Editing an antibody Fv against a VapC family toxin

The target is a bacterial VapC family toxin from a type II toxin-antitoxin system: MKGKMPGTYLLDTAPLIYLMSNEDSVPSAVRRELADPGSEVFYSQISLWEIQIKYQLGKLPMSDEPAVVLPRELARYGFTKLDLTDAGIFGLSRLPSVHRDPFDRLLIVQAKLTGSTLVSPDKIFSKYPITIFW

The starting antibody Fv is: VH: QVQLVQSGAEVKKPGASVKLSCKASGYTFTDYRMNWVRQAPGQGLEWIGRILLLFSYISYAQKFQGRATLTADESTSTAYMELSSLRSEDTAVYFCARRERKLYPPPFDYWGQGTLVTVSS VL: DIQMTQSPSSLSASVGDRVTITCRASQSSSTPLNWYQQKPGKAPKLLIYATSNLYSGVPSRFSGSGSGTDFTLTISSLQPEDFATYYCQQSYSGPFTFGQGTKVEIK

The two are predicted to dock like this:
């Protein structure tokens, strides 16, 4: 649409899983925007870490190990990986102390550093100076 | 060549259960979600639910919550649908249909031949 | 849930007629819509996907259009093999709902 900038998006862990599994848990407007060929869709290395933990705890069943499943699925959807960097880690010192979840806080820094809109249903993110889309 | 081959017709009494199968061939089973749809005689199409094995995600239409159970076996590329506490209104042809796994909404591009389930006293 | 309402429920037409079937979605999500053809005793066949895209092998006399909540399937010149029941479907958000069907019969 005219006046709409090309979107740059960073997926929170839950939406990343939903898009590959139960897409109905992602609002249709969000799914349409992410599917636009002009959109740039990132996932974080932090989300891979969180998925691995959940899998080992038995909280995220999969047909095989995350190391086998995730590379194929992420390639299928065309998502671009964001690596965790030193700047990403040290950027935590500049975040307000809203909550304690280290995965969430690292995602926020990555969204700020890349100028990305964070795709997440979690209302806690609205308490930070980043753009949220849900 | 894509094929979805379903199990044969079933005759059941009220209160019984039925388990139907849908064997897929000609494509990578886990690249698609498997859906189940039924059609009562002279009636329209009614979506029952879907399954994706990779994440063990299953969803059902509200009408079938608690009665329908979807399973699948990747090693045999076979999807199953079990319906319990059968009633005469469950008499229908039951179809499996595949749906590609994509961000934008794909159609049901291939359907099984259907399995008639008759529930009579 | 998105409800799909088809109109008409049935129609009678002659070979060569232009046939139009409409489908209305209960929500204006701009969700693409699919059309299926079903003959008695057979599984549905995909005709149109994403509102207007003709599925492989489907004759060009079939076309789809629409936006918002209102969608149309058109058969430009009805053939003997087109006497069937037609269903619209939204497959964007579960539950994946179908219209109630439109039966196209010989006049």
């Amino acid at each position: 649409m005219k006046g709409k900038m090309p979107g740059t998006y960073l997926l929170d862990t839950a939406p990343l899983i939903y898009l590959m599994s139960n897409e109905d848990s992602v609002p249709s407007a969000v799914r349409r925007e992410l599917a636009d060929p002009g959109s740039e869709v990132f996932y974080s290395q932090i989300s891979l870490w969180e998925i691995q933990i959940k899998y080992q705890l038995g909280k995220l069943p999969m047909s095989d190990e995350p190391a086998v499943v995730l590379p194929r699925e992420l390639a299928r959807y065309g998502f671009t990986k964001l690596d965790l960097t030193d700047a990403g880690i040290f950027g935590l010192s500049r975040l307000p102390s809203v909550h304690r979840d280290p995965f969430d806080r690292l995602l926020i820094v990555q969204a700020k550093l890349t100028g990305s809109t964070l795709v997440s249903p979690d209302k806690i993110f609205s308490k930070y100076p980043i753009t949220i889309f849900w | 060549q894509v094929q979805l081959v379903q199990s044969g017709a079933e005759v059941k009494k009220p209160g019984a259960s039925v388990k139907l199968s849908c064997k897929a061939s000609g494509y990578t089973f886990t690249d698609y979600r498997m859906n189940w749809v039924r059609q009562a005689p002279g009636q329209g199409l009614e979506w029952i639910g879907r399954i994706l094995l990779l994440f063990s995600y299953i969803s059902y239409a509200q009408k079938f919550q608690g009665r329908a159970t979807l399973t699948a076996d990747e090693s045999t590329s076979t999807a199953y649908m079990e319906l319990s506490s059968l009633r005469s209104e469950d008499t229908a042809v039951y179809f499996c249909a595949r749906r590609e796994r994509k961000l934008y909404p794909p159609p049901f591009d291939y359907w099984g031949q259907g399995t008639l389930v008759t529930v009579s006293s | 849930d998105i409800q799909m309402t088809q109109s008409p429920s049935s129609l009678s037409a002659s070979v060569g007629d232009r046939v139009t079937i409409t489908c209305r979605a209960s929500q204006s999500s701009s969700t693409p819509l699919n059309w299926y053809q079903q003959k008695p005793g057979k599984a549905p066949k995909l005709l149109i996907y994403a509102t207007s895209n003709l599925y492989s092998g489907v004759p060009s006399r079939f076309s789809g259009s629409g936006s918002g909540t209102d969608f149309t399937l058109t058969i430009s010149s009805l053939q003997p093999e087109d006497f069937a029941t037609y269903y619209c479907q939204q497959s964007y958000s579960g539950p994946f709902t179908f219209g109630q069907g439109t039966k196209v019969e010989i006049k």

The site on the target includes a largely helical stretch from Leu19 to Ala35, a loop at Pro61 to Ser63, and a segment from Val69 to Phe79. It mixes hydrophobic side chains with acids (Glu23, Asp24, Glu73) and bases (Arg31, Arg72, Arg76). Antibody residues are marked VH or VL and numbered sequentially along each chain; all others belong to the target. Every structure and outcome here is a model prediction, and experiments might show something different. Each mutant is compared with the parent sequence, meaning the best design so far.

In silico, threonine in place of VH Leu54 with glycine in place of VH Phe55 should lower affinity for the target. In the parent, VH Leu54 packs on Val69 and Glu73 and makes a backbone hydrogen bond with Ser63, while VH Phe55 lies against Met20, Ser21, Met62 and Val69. The mutant has no reliable modelled pose, but removing so much nonpolar surface plausibly leaves this patch uncovered.

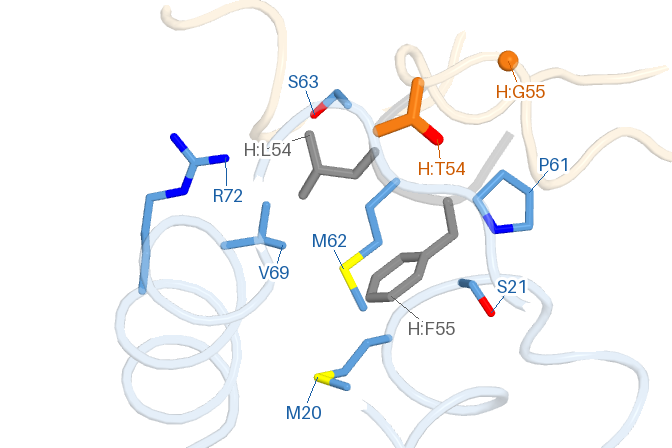
Thr54 and Gly55 of VH, laid onto the parent's pose near Met20, Met62 and Val69, with old side chains gray, new ones orange and target residues blue. Here and below, any dashes link polar atoms that lie close in one sampled model; some don't hold up in repeat predictions, and the text doesn't count them.

The mutant with arginine in place of both VH Leu52 and VL Tyr92 is predicted to bind less strongly. The leucine rests on Ser21, and the tyrosine rests on Ser28 with a backbone hydrogen bond to Arg31. The new complex is too uncertain to read, though a positive charge beside Arg31 could be repulsive.

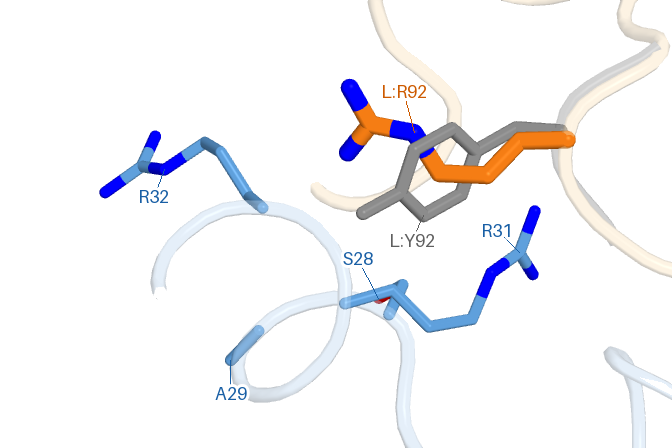
Arginine in place of VL Tyr92, laid onto the parent's pose near Ser28, Arg31 and Arg32.

Should tryptophan be put in place of VH Leu52 and valine in place of VH Leu53, recognition of the target is expected to deteriorate. VH Leu53 only grazes Ser63, so suspicion falls on the large indole, which may not fit against Ser21. Without a dependable pose, that remains a guess.

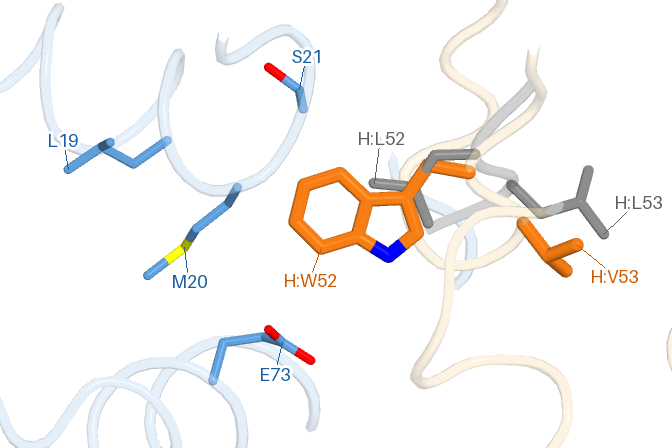
Trp52 and Val53 of VH with target Met20, Ser21 and Glu73.

With proline in place of VH Arg99 and leucine in place of VH Tyr104, the modelled antibody may well bind less avidly. VH Arg99 forms a salt bridge with Glu23, albeit close to the like-charged Arg31, and VH Tyr104 just brushes Ala35. The mutant cannot be placed with confidence, but proline cannot make that bridge and may also distort CDR-H3.

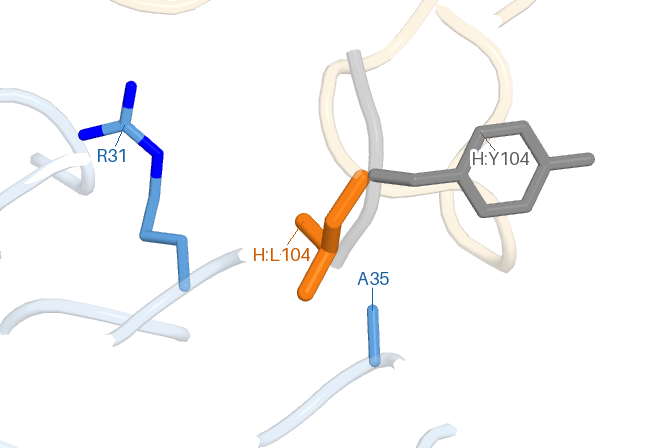
Leucine in place of VH Tyr104 near Arg31 and Ala35.

In silico, glutamate in place of VH Asp31 with arginine in place of VH Ser56 should weaken binding. The aspartate packs and forms a salt bridge with Arg76, while the serine hardly reaches Pro61. Glutamate keeps the charge but lengthens its reach, and arginine adds bulk. No trustworthy pose emerges to show which matters.

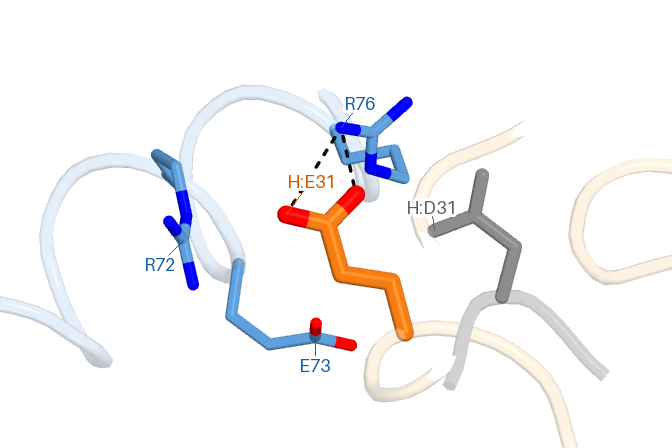
Glutamate in place of VH Asp31 near Arg72, Glu73 and Arg76.

The mutant with isoleucine in place of VH Phe55 and tyrosine in place of VH Arg101 probably binds less strongly, by the prediction. Besides the ring against Met20 and Met62, it gives up an arginine that hydrogen-bonds to the Met20 backbone and pairs with Glu73. Either loss could be costly, and the binding mode is unresolved.

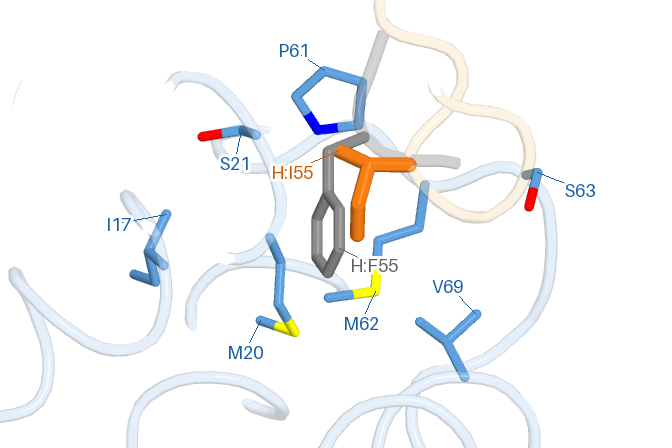
Isoleucine in place of VH Phe55 near Met20, Met62 and Val69.

Should alanine be put in place of VH Leu54 and aspartate in place of VH Phe55, predicted recognition declines. The model settles on no pose. Alanine offers Val69 little to pack against, and burying a carboxylate between methionines would mean shedding water with little in return.

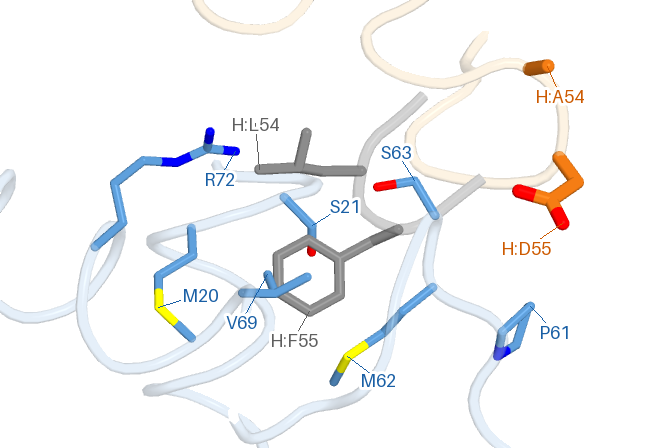
Ala54 and Asp55 of VH, laid onto the parent's pose near Met20, Met62 and Val69.

With alanine in place of VH Leu52 and arginine in place of VL Ser93, the antibody is expected to bind less avidly. Alanine may fall short of Ser21, which the leucine touches. Arginine might seem a good partner for Asp24, which the serine skims, but no firm pose supports such a pairing.

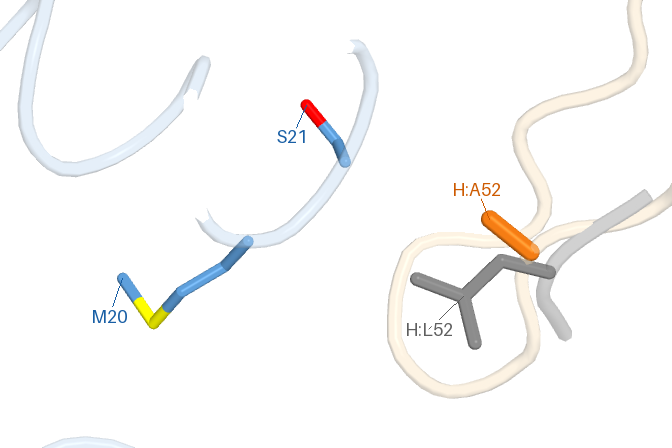
Alanine in place of VH Leu52 near Met20 and Ser21.

In silico, isoleucine in place of VL Gly94 with tyrosine in place of VL Phe96 should leave affinity about the same. Position 94 loses its backbone hydrogen bond to Asp24, while the tyrosine packs and hydrogen-bonds with that residue, which the phenylalanine scarcely reaches. The two changes may cancel out. The parent sequence stays as it is.

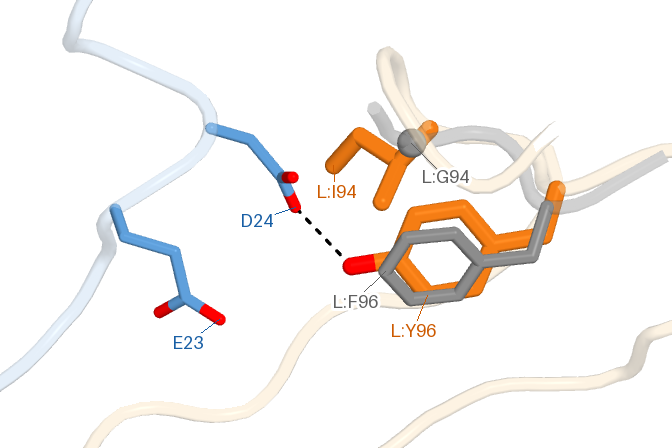
Ile94 and Tyr96 of VL with target Glu23 and Asp24.

The mutant with threonine in place of VH Tyr57 and tyrosine in place of VH Leu103 is predicted to bind more weakly. VH Tyr57 packs on Asn22, and VH Leu103 sits among Leu19, Leu34, Ala35, Tyr77 and Phe79. Threonine may be too short and tyrosine too large for these roles, although the mutant's placement is uncertain.

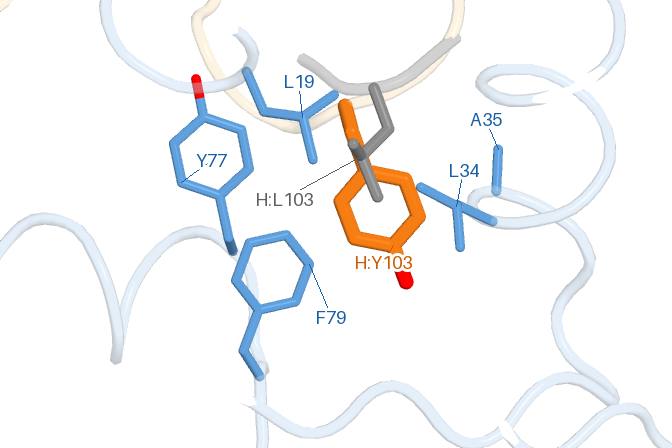
Tyrosine in place of VH Leu103 among Leu19, Leu34, Tyr77 and Phe79.

Should glutamate be put in place of VH Thr30 and tryptophan in place of VL Ser93, modelled recognition deteriorates. The original residues make only glancing contact, with Arg72 and Asp24 respectively, and there is no credible new pose, so the contacts do not explain the result.

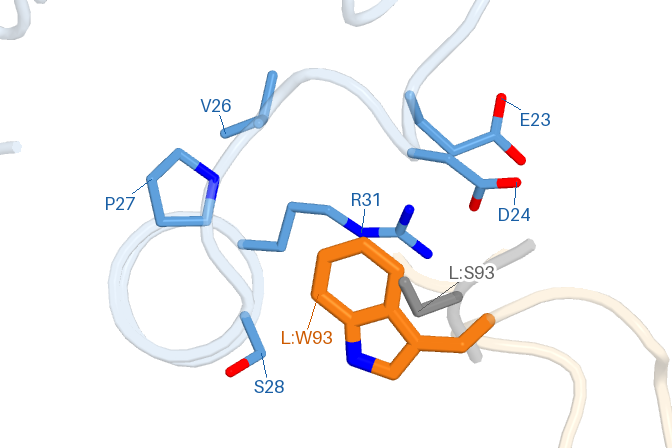
Tryptophan in place of VL Ser93 near Asp24, Ser28 and Arg31.

With histidine in place of VH Arg101 and valine in place of VH Leu103, the antibody may well bind less avidly, according to the model. No convincing pose is found. Histidine is shorter than arginine and mostly neutral, making it a poorer partner for Glu73, and valine may underfill the hydrophobic pocket.

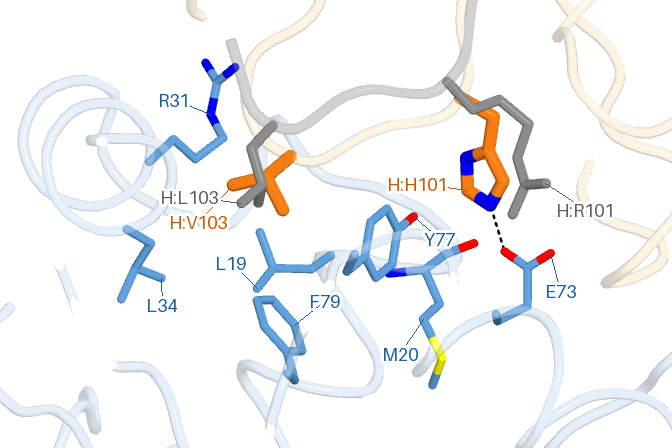
His101 and Val103 of VH near Leu19, Met20, Glu73 and Tyr77.

In silico, tyrosine in place of VH Arg33 with threonine in place of VL Ser93 should raise affinity. The tyrosine keeps the hydrogen bond to the Ser21 backbone, adds packing on Ser21, and trades the Glu23 salt bridge for a hydrogen bond. The threonine, like serine, only skims Asp24. Elsewhere, VH Arg101 gains a hydrogen bond to Tyr77 and VH Arg99 is no longer close to Arg31, though VH Asp31 stops packing on Arg76 and nears Glu73. The ring may help by combining polar contacts with packing, but the edits are not tested apart. Both enter the parent sequence.

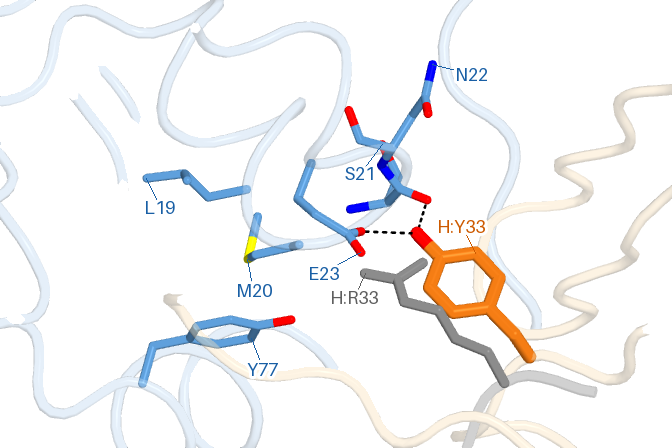
Tyrosine in place of VH Arg33 near Ser21, Asn22 and Glu23.

The mutant with serine in place of VH Arg50 and lysine in place of VH Arg101 probably has lower computed affinity. Lysine preserves the bonds to Met20, Glu73 and Tyr77. Serine, however, makes no steady contact, forfeiting the Asn22 hydrogen bond and the Asp24 salt bridge, and VH Leu52 comes away from Ser21. Position 50 therefore looks the likelier cause.

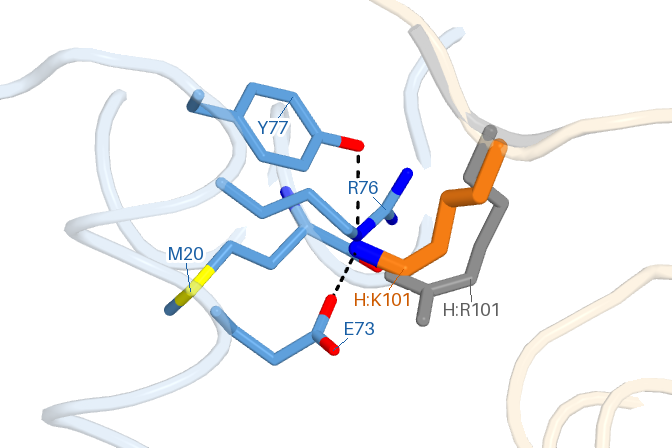
Lysine in place of VH Arg101 near Met20, Glu73, Arg76 and Tyr77.

Should isoleucine be put in place of VH Leu103 and aspartate in place of VL Tyr92, recognition is predicted to improve. Isoleucine keeps Ala35, Tyr77 and Phe79, leaves Leu19, and picks up Arg31 and Leu34. Aspartate retains the backbone hydrogen bond to Arg31, adds a salt bridge with it, and hydrogen-bonds to Ser28 where tyrosine packed. An acid plausibly suits this basic spot, consistent with the earlier arginine result, though isoleucine may share the credit. VH Arg50 loses its bond to Asn22. Both edits are carried forward.

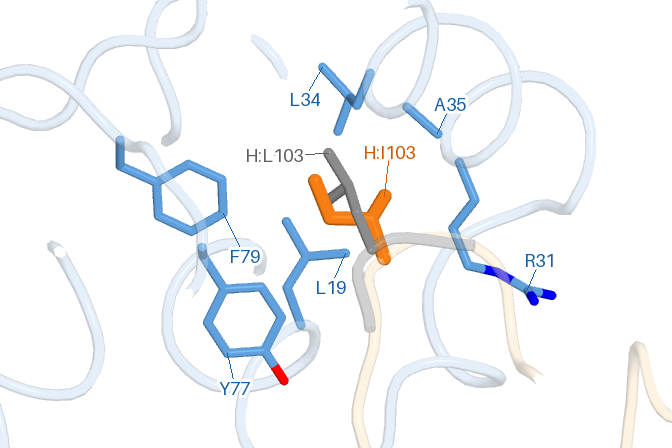
Isoleucine in place of VH Leu103 near Arg31, Leu34, Tyr77 and Phe79.

With threonine in place of VH Leu53 and tyrosine in place of VH Arg101, the antibody is expected to bind far less avidly. Position 53 grazes Ser63 before and after. The tyrosine merely brushes Tyr77, abandoning the arginine's links to Met20, Glu73 and Arg76. VH Tyr33 also loses its hydrogen bond to Glu23, and new contacts elsewhere, including a salt bridge from VH Arg50 to Glu23, evidently do not compensate. Losing the long cation is the likely explanation.

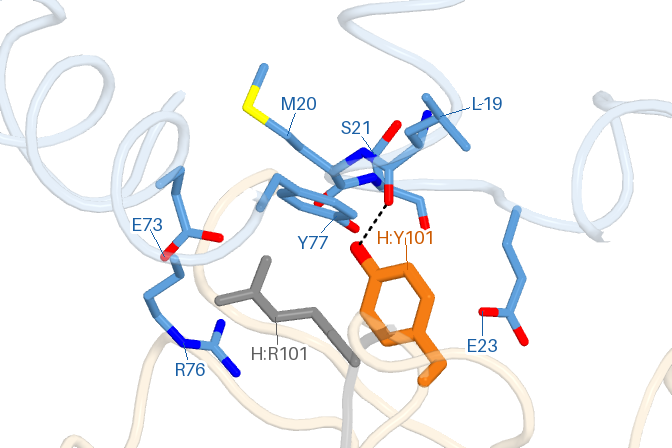
Tyrosine in place of VH Arg101 near Met20, Glu73, Arg76 and Tyr77.

In silico, asparagine in place of VH Leu52 with glycine in place of VH Tyr104 should raise affinity greatly. Where leucine packs on Ser21, asparagine hydrogen-bonds to the backbone of Met20 and Ser21. A compact amide may suit that backbone in a way that arginine, tryptophan and alanine do not. Glycine gives up the tyrosine's packing on Arg31 and Arg32 in this parent and just touches Ala35, perhaps letting CDR-H3 settle. VH Ile103 now reaches Leu19, VH Asp31 packs on Arg76 again, and VH Arg50 recovers Asn22. Both edits are kept, and their contributions cannot be separated.

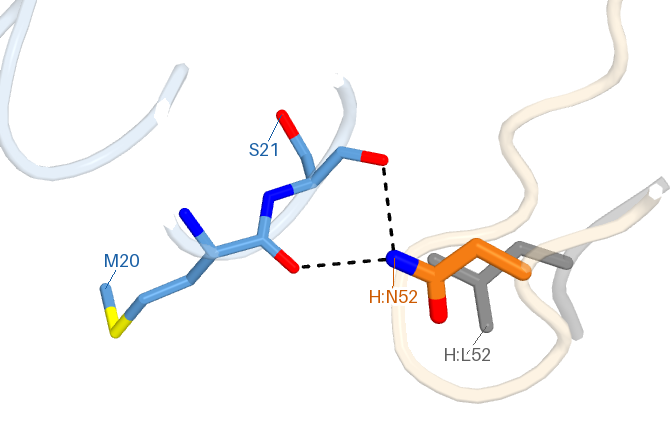
Asparagine in place of VH Leu52 beside Met20 and Ser21.

This mutant is the best design overall, with a confidently modelled interface and far better predicted binding than the start. It carries Tyr33, Asn52, Ile103 and Gly104 in VH, and Asp92 and Thr93 in VL: VH: QVQLVQSGAEVKKPGASVKLSCKASGYTFTDYYMNWVRQAPGQGLEWIGRINLLFSYISYAQKFQGRATLTADESTSTAYMELSSLRSEDTAVYFCARRERKIGPPPFDYWGQGTLVTVSS VL: DIQMTQSPSSLSASVGDRVTITCRASQSSSTPLNWYQQKPGKAPKLLIYATSNLYSGVPSRFSGSGSGTDFTLTISSLQPEDFATYYCQQSDTGPFTFGQGTKVEIK

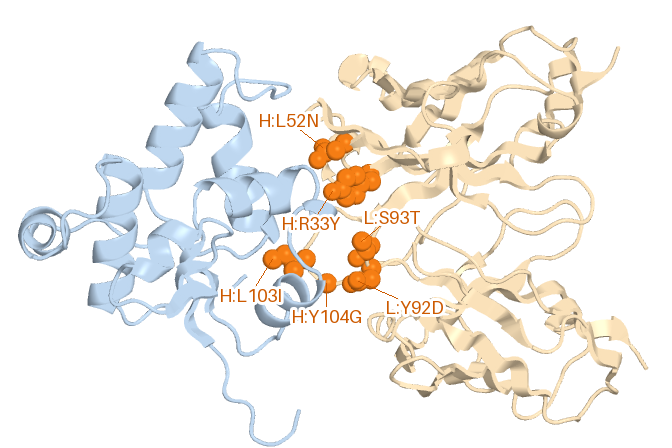
The final complex, with the target pale blue, the antibody pale orange and side chains that differ from the start as orange spheres.

For this target, the predictions favor two hydrophobic anchors: VH Leu54 and Phe55 over Val69, Met20 and Met62, and a medium aliphatic residue such as isoleucine at VH 103 in the pocket of Leu19, Leu34, Tyr77 and Phe79. They favor hydrogen bonds to the Met20 and Ser21 backbone from VH Tyr33, Asn52 and Arg101. They also favor matched charges, with arginines at VH 50, 99 and 101 facing Asp24, Glu23 and Glu73, and aspartates at VH 31 and VL 92 facing Arg72, Arg76 and Arg31. Small residues appear suitable at VH 104 and VL 93.

With the caution that every edit comes in a pair, the predictions argue against shrinking or charging the VH 54 and 55 anchor, tyrosine or valine at VH 103, a ring at VH 101, a short side chain at VH 50, bulk at VH 52 or VL 93, and a positive charge at VL 92.